# Sequence edits in a minibinder against Rv0637

The target was the UPF0336 protein Rv0637 from Mycobacterium tuberculosis.

Target sequence: MALKTDIRGMIWRYPDYFIVGREQCREFARAVKCDHPAFFSEEAAADLGYDALVAPLTFVTILAKYVQLDFFRHVDVGMETMQIVQVDQRFVFHKPVLAGDKLWARMDIHSVDERFGADIVVTRNLCTNDDGELVMEAYTTLMGQQGDGSARLKWDKESGQVIRTA

Starting binder sequence: GRRIVELVTVSDEDLRVVDIRFVPMEELGDLVEVVEDPDEPNTVYHRDRNNPRGRASLFPVIDEN

All structures and effects on binding described here were a prediction model's plausible estimates, and none was measured.

## Trial 1

The starting binder, the initial baseline, received Glu6Tyr, Ile20Gln, Met25Leu and Leu31Val. Glu6, Ile20 and Met25 had grazed target Leu153, Val85 and Ala31, respectively, while Leu31 had no stable contact. With these edits, binding was predicted to be better, and the variant became the baseline.

Tyr6 packed against target Leu153 and Leu25 against target Ala31, while Gln20 formed a backbone hydrogen bond with target Arg152. Better coverage of nonpolar surface may have helped, although no edit was isolated.

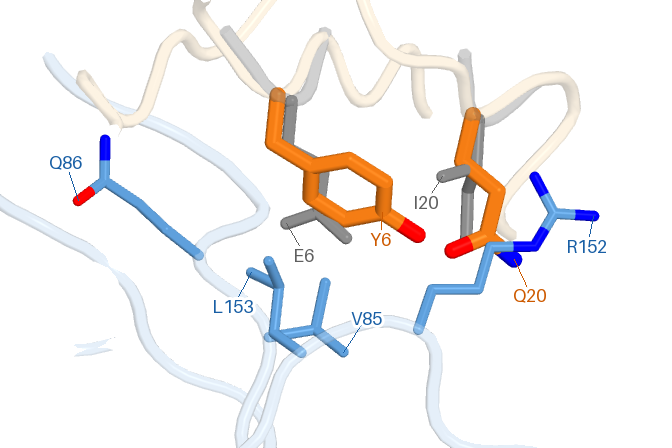
Glu6Tyr and Ile20Gln near target Val85, Gln86, Arg152 and Leu153, with old side chains gray, new ones orange and target residues blue. Throughout, dashed lines are the polar contacts of just the one model drawn; the text counts only contacts that most of the models share.

## Trial 2

The edits were Arg3Asn, Asp14Leu, Thr43Tyr and Val61Phe. Arg3 had formed a salt bridge with target Glu27, and Thr43 had rested on target Val92. Asp14 had brushed target Phe116, and Val61 target Leu153 and Val162. The set seemed to hurt predicted binding severely and was discarded.

The binder could no longer be placed reliably. Aromatic rings may have crowded strand positions 43 and 61, but the removed charges could also have mattered.

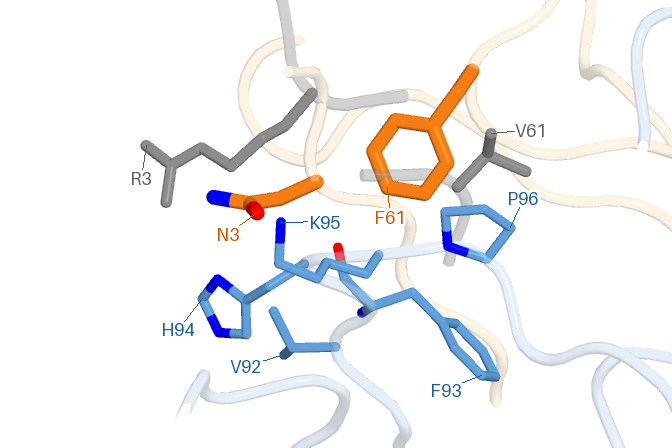
Val61Phe and Arg3Asn, with the old binder overlaid on the new pose and target Val92 through Pro96 drawn.

## Trial 3

This trial combined Ile4Tyr, Phe22Ile, Glu26Asn and Val61Ile. Ile4 had packed against target Arg164, and Phe22 against target Arg152, Leu153 and Arg164. Glu26 had lightly touched target Ala31, and Val61 target Leu153 and Val162. According to the model, the edits likely diminished binding, and the baseline stood.

Ile61 gained packing on target Leu153, but Ile22 lost it. Tyr4 only grazed target Arg164, and Asn26 made no lasting contact. The broad Phe22 ring may have covered this leucine and arginine patch better than isoleucine could.

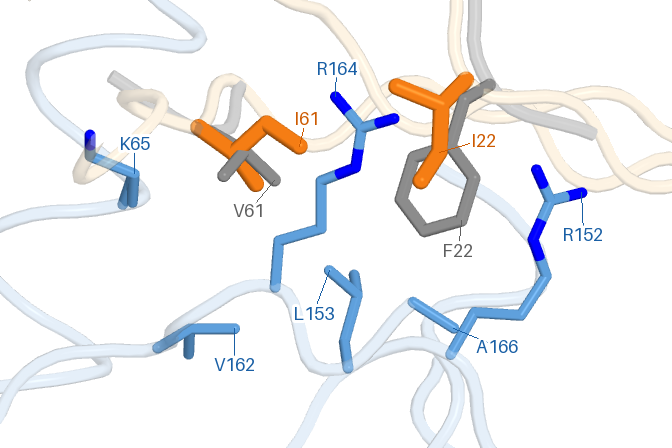
Phe22Ile and Val61Ile near target Arg152, Leu153, Val162 and Arg164.

## Trial 4

Glu36Pro and Asn50Asp altered a strand residue and a loop residue, neither in steady contact with the target. The variant was expected to bind more weakly than the baseline and was not kept.

Neither new residue engaged the target, but Gln20 lost its bond to target Arg152, and Val44 its packing on target Phe93. Proline lacks a backbone amide hydrogen and may have disturbed the binder's sheet.

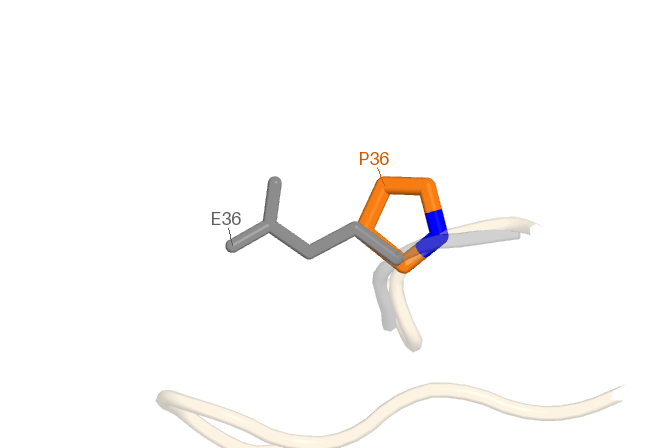
Glu36Pro, with no target residue close enough to draw.

## Trial 5

Gln20Val and Leu58Val replaced strand residues that had made backbone hydrogen bonds with target Arg152 and Gln86, respectively. This binder was predicted to bind about as avidly as the baseline, which was retained.

Val20 only skimmed target Arg152, whereas Val58 kept its bond, as expected of a main-chain interaction. New contacts between Tyr6 and target Ala151 may have offset the loss at position 20.

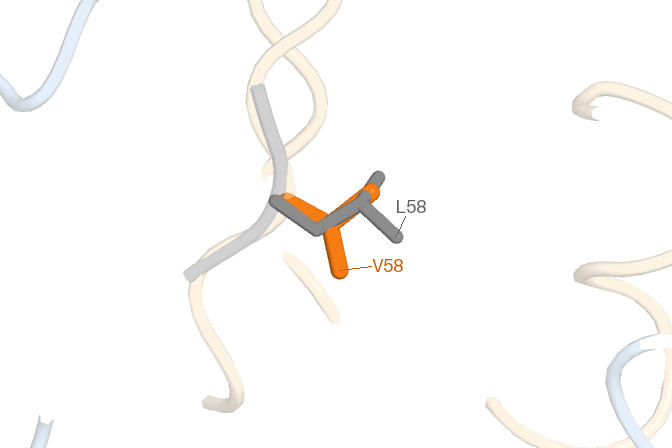
Leu58Val, with no target residue within drawing range.

## Trial 6

The edits were Gln20Glu and Leu25Ala. Gln20 had hydrogen-bonded to target Arg152, and Leu25, in the binder's helix, had rested on target Ala31. In the model, this variant bound about the same, and it was not adopted.

Glu20 formed a salt bridge with target Arg152, while the shorter Ala25 scarcely reached target Ala31. The charge pairing and reduced packing may have cancelled, or both may have mattered little.

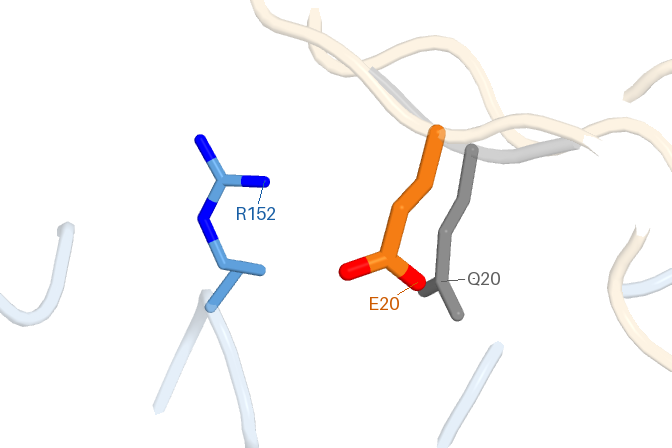
Gln20Glu beside target Arg152.

## Trial 7

Leu25Met and Val31Leu restored the starting helix residues. Leu25 had packed against target Ala31, and binder Val31 had no persistent contact. With these edits, predicted binding was comparable, so the baseline stayed.

Met25 only grazed target Ala31, and Leu31 remained off the interface. New packing of the binder's Leu15 and Arg16 on target Val87 and Phe116, respectively, may have compensated.

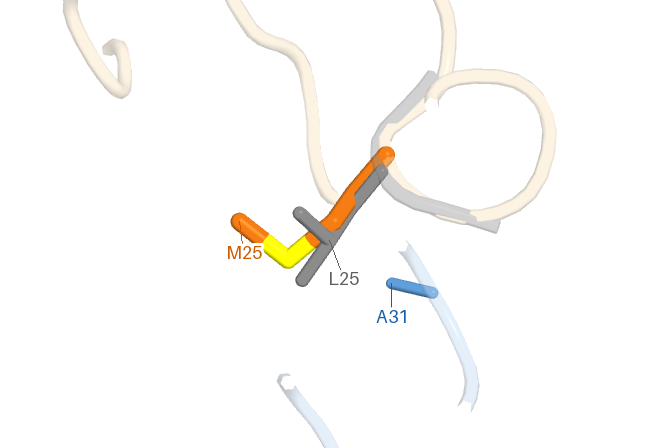
Leu25Met beside target Ala31.

## Trial 8

Leu25Ala was paired with Ile62Val. Leu25 had lain against target Ala31, while Ile62, in the last strand, had no stable contact. The pair seemed not to matter for predicted binding and was set aside.

Ala25 barely reached target Ala31, and Val62 brushed target Ile163 and Arg164. Together with trials 6 and 7, this suggested that this baseline depended little on close packing at position 25.

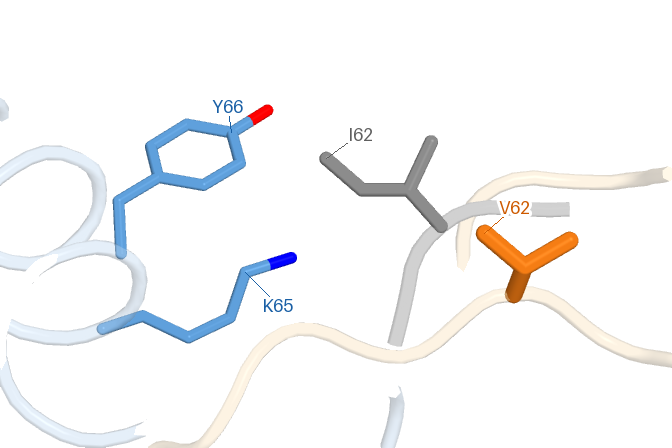
Ile62Val near target Lys65 and Tyr66.

## Trial 9

The edits were Ile4Thr and Leu58Val. Ile4 had packed against target Arg164, and Leu58 had made a backbone hydrogen bond to target Gln86. The model indicated that the pair likely enhanced binding, and both edits entered the baseline.

Thr4 made no steady contact, and Val58 kept the bond. Arg55 no longer lay near the like-charged target Arg90, which may have eased repulsion. Valine also suits strands, although Leu58Val had brought no net gain alongside Gln20Val in trial 5.

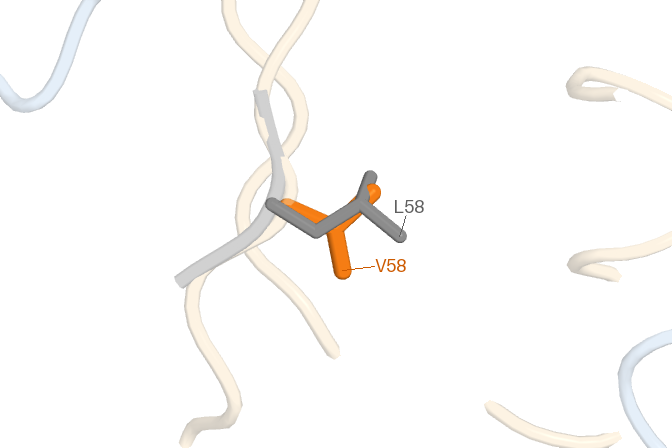
Leu58Val, with no target residue near enough to show.

## Trial 10

Glu36Pro was combined with Val58Leu. Glu36 had no lasting target contact, and the Val58 backbone had bonded to target Gln86. Weaker binding was expected of this variant than of the baseline, and it was dropped.

Pro36 stayed off the interface and Leu58 kept the bond, but Gly29 lost its backbone bond to target Ala31, and Arg55 again approached target Arg90. Sheet distortion by proline would also fit trial 4, although neither trial isolated it.

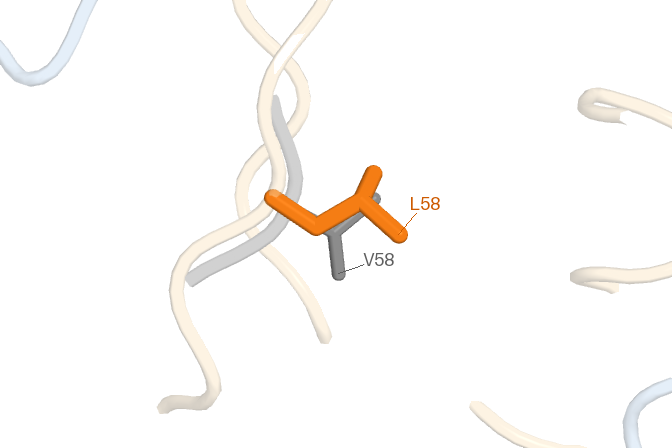
Val58Leu, with no target residue close enough to draw.

## Trial 11

Leu25Met and Val31Leu were now applied to the baseline carrying Thr4 and Val58. Leu25 had rested on target Ala31, and binder Val31 had no steady partner. This binder was predicted to bind less avidly than the baseline and was not retained.

Met25 still packed against target Ala31, and Leu31 made no stable contact, so the edited sites did not explain the decline. The contrast with trial 7 suggested a dependence on the surrounding sequence.

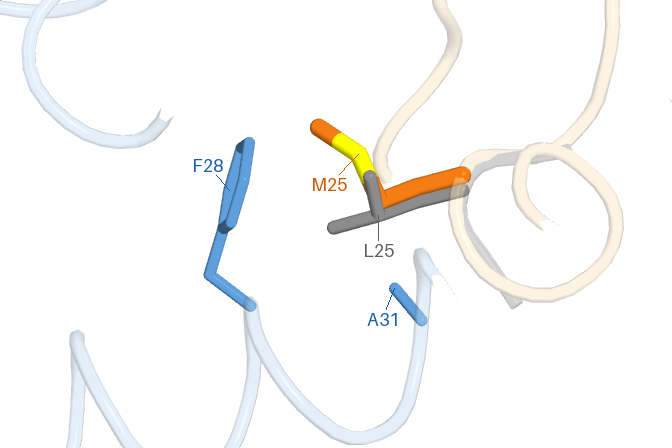
Leu25Met near target Phe28 and Ala31.

## Trial 12

The edits were Asn42Ile and Ser57Leu. Loop residue Asn42 had paired backbones with target Phe93. Ser57 had hydrogen-bonded to the backbone of target Gln86 and nestled against target Gln86, Val87 and Asp88. As modelled, the variant bound far worse, and the baseline was unchanged.

No dependable binding pose emerged. Leucine lacks serine's hydroxyl and probably did not fit so close to the target strand, though Asn42Ile may have contributed.

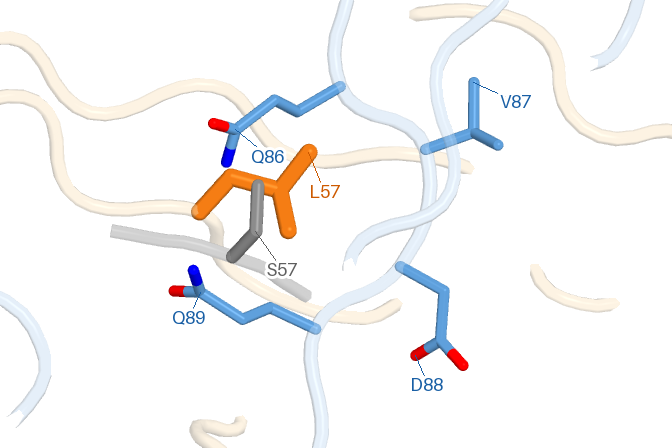
Ser57Leu beside target Gln86, Val87, Asp88 and Gln89.

## Trial 13

Phe22Tyr accompanied Ser57Val. Phe22 had covered target Arg152, Leu153 and Arg164, while Ser57 had lain along target Gln86 to Asp88, bonded to the backbone. With these edits, binding was predicted to be far poorer, and neither was kept.

The pose was again uncertain. Both severe losses in trials 12 and 13 involved a larger, nonpolar residue at position 57, suggesting a need for serine's small size or hydroxyl. An effect of Tyr22 could not be excluded.

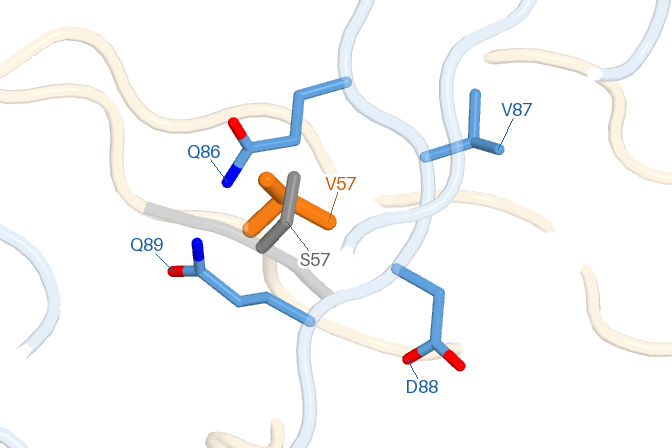
Ser57Val beside target Gln86 through Gln89.

## Trial 14

Ala56Val and Ile62Val both altered the last strand. Ala56 had skimmed target Val87, Asp88 and Gln89, and Ile62 target Lys65. The pair seemed to hurt predicted binding, so the baseline stood.

Val56 grazed only target Asp88, against which Ser57 no longer packed. Val62 brushed target Val162, Ile163 and Arg164. Because Ile62Val had been tolerated in trial 8, added bulk beside Ser57 was the likelier cause.

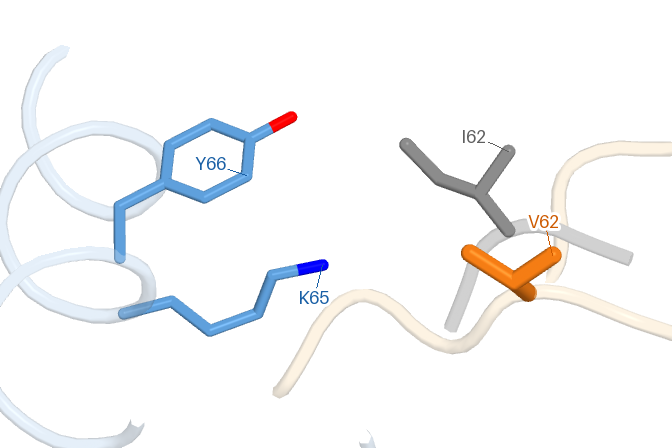
Ile62Val with target Lys65 and Tyr66.

## Trial 15

Thr4Ile, in the first strand, and Gly54Leu, in a loop, replaced residues without steady target contacts. By the model's account, the pair likely enhanced binding, and it was carried into the baseline.

Neither new residue engaged the target. Elsewhere, Ser11 hydrogen-bonded to the backbone of target Val87 and Leu15 packed against that residue, while Tyr6 and Val8 lost packing. The binder may have settled differently, but the contacts did not reveal which edit was responsible.

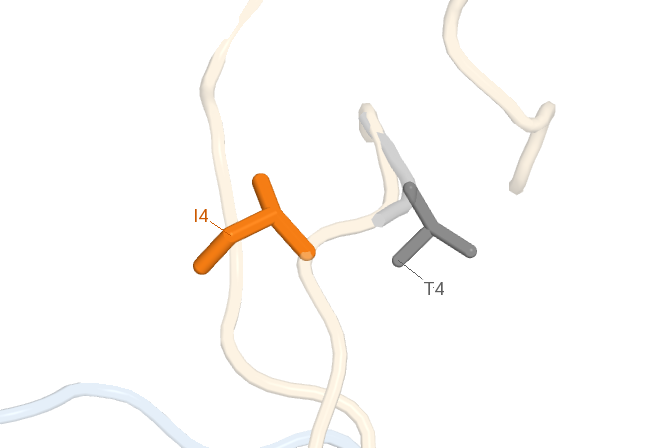
Thr4Ile, with the old binder overlaid on the new pose and no target residue near enough to draw.

## Trial 16

The edits were Leu15Asp and Asp63Val. Loop residue Leu15 had packed against target Val87 and Ile120, and Asp63 had lain against target Arg164 in a salt bridge. The variant was expected to bind more weakly than the baseline and was discarded.

Asp15 still touched target Val87 and gained a salt bridge with target Arg115, but left target Ile120. Val63 kept the packing without the charge pairing. The new bridge apparently did not repay these losses.

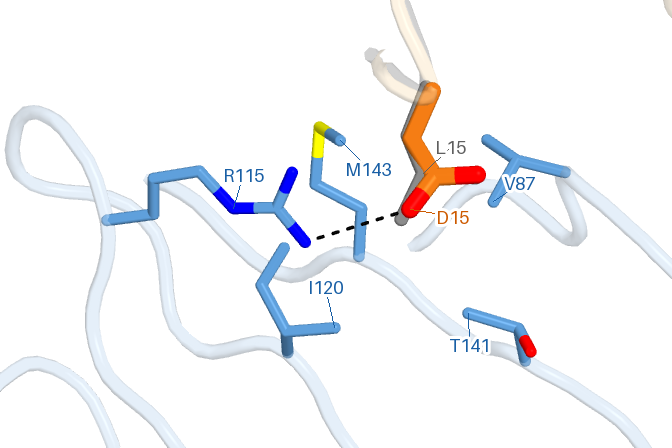
Leu15Asp among target Val87, Arg115, Ile120, Thr141 and Met143.

## Final design and target preferences

The best design came from trial 15 and was predicted to bind far better than the start. It carried Glu6Tyr, Ile20Gln, Met25Leu, Leu31Val, Gly54Leu and Leu58Val.

Final binder sequence: GRRIVYLVTVSDEDLRVVDQRFVPLEELGDVVEVVEDPDEPNTVYHRDRNNPRLRASVFPVIDEN

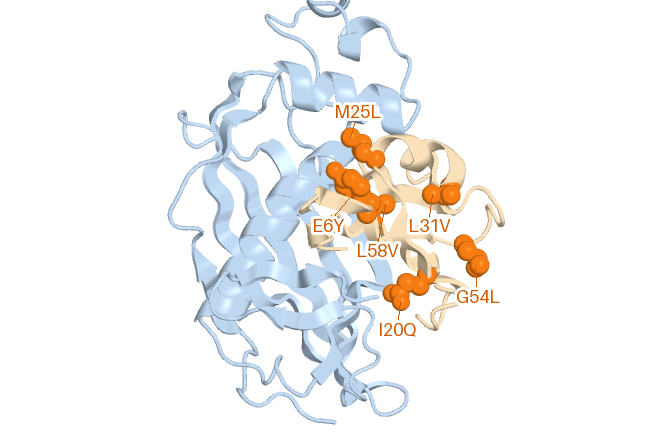
The final complex, with the target pale blue, the binder pale orange and side chains that differ from the start as orange spheres.

The predictions favored an interface built on backbone pairing: binder Asn42 and Val44 with target Phe93 and Phe91, binder Gly29 with target Ala31, and binder Ile62 with target Val162 and Arg164. Among binder side chains, they pointed most strongly to a small, hydrogen-bonding Ser57 against target Gln86, flanked by compact Ala56 and Val58. They also favored hydrophobic Leu15 on target Val87 and Ile120, aromatic Phe22 on target Arg152, Leu153 and Arg164, and acidic Asp63 opposite target Arg164. Binder positions 20 and 25 were more tolerant, though not always in the case of 25.

Although always tested in combination, the edits that the predictions disfavored included larger nonpolar residues at binder positions 56 and 57, aromatic rings at 43 and 61, proline at 36, and charge at 15 coupled with its removal at 63.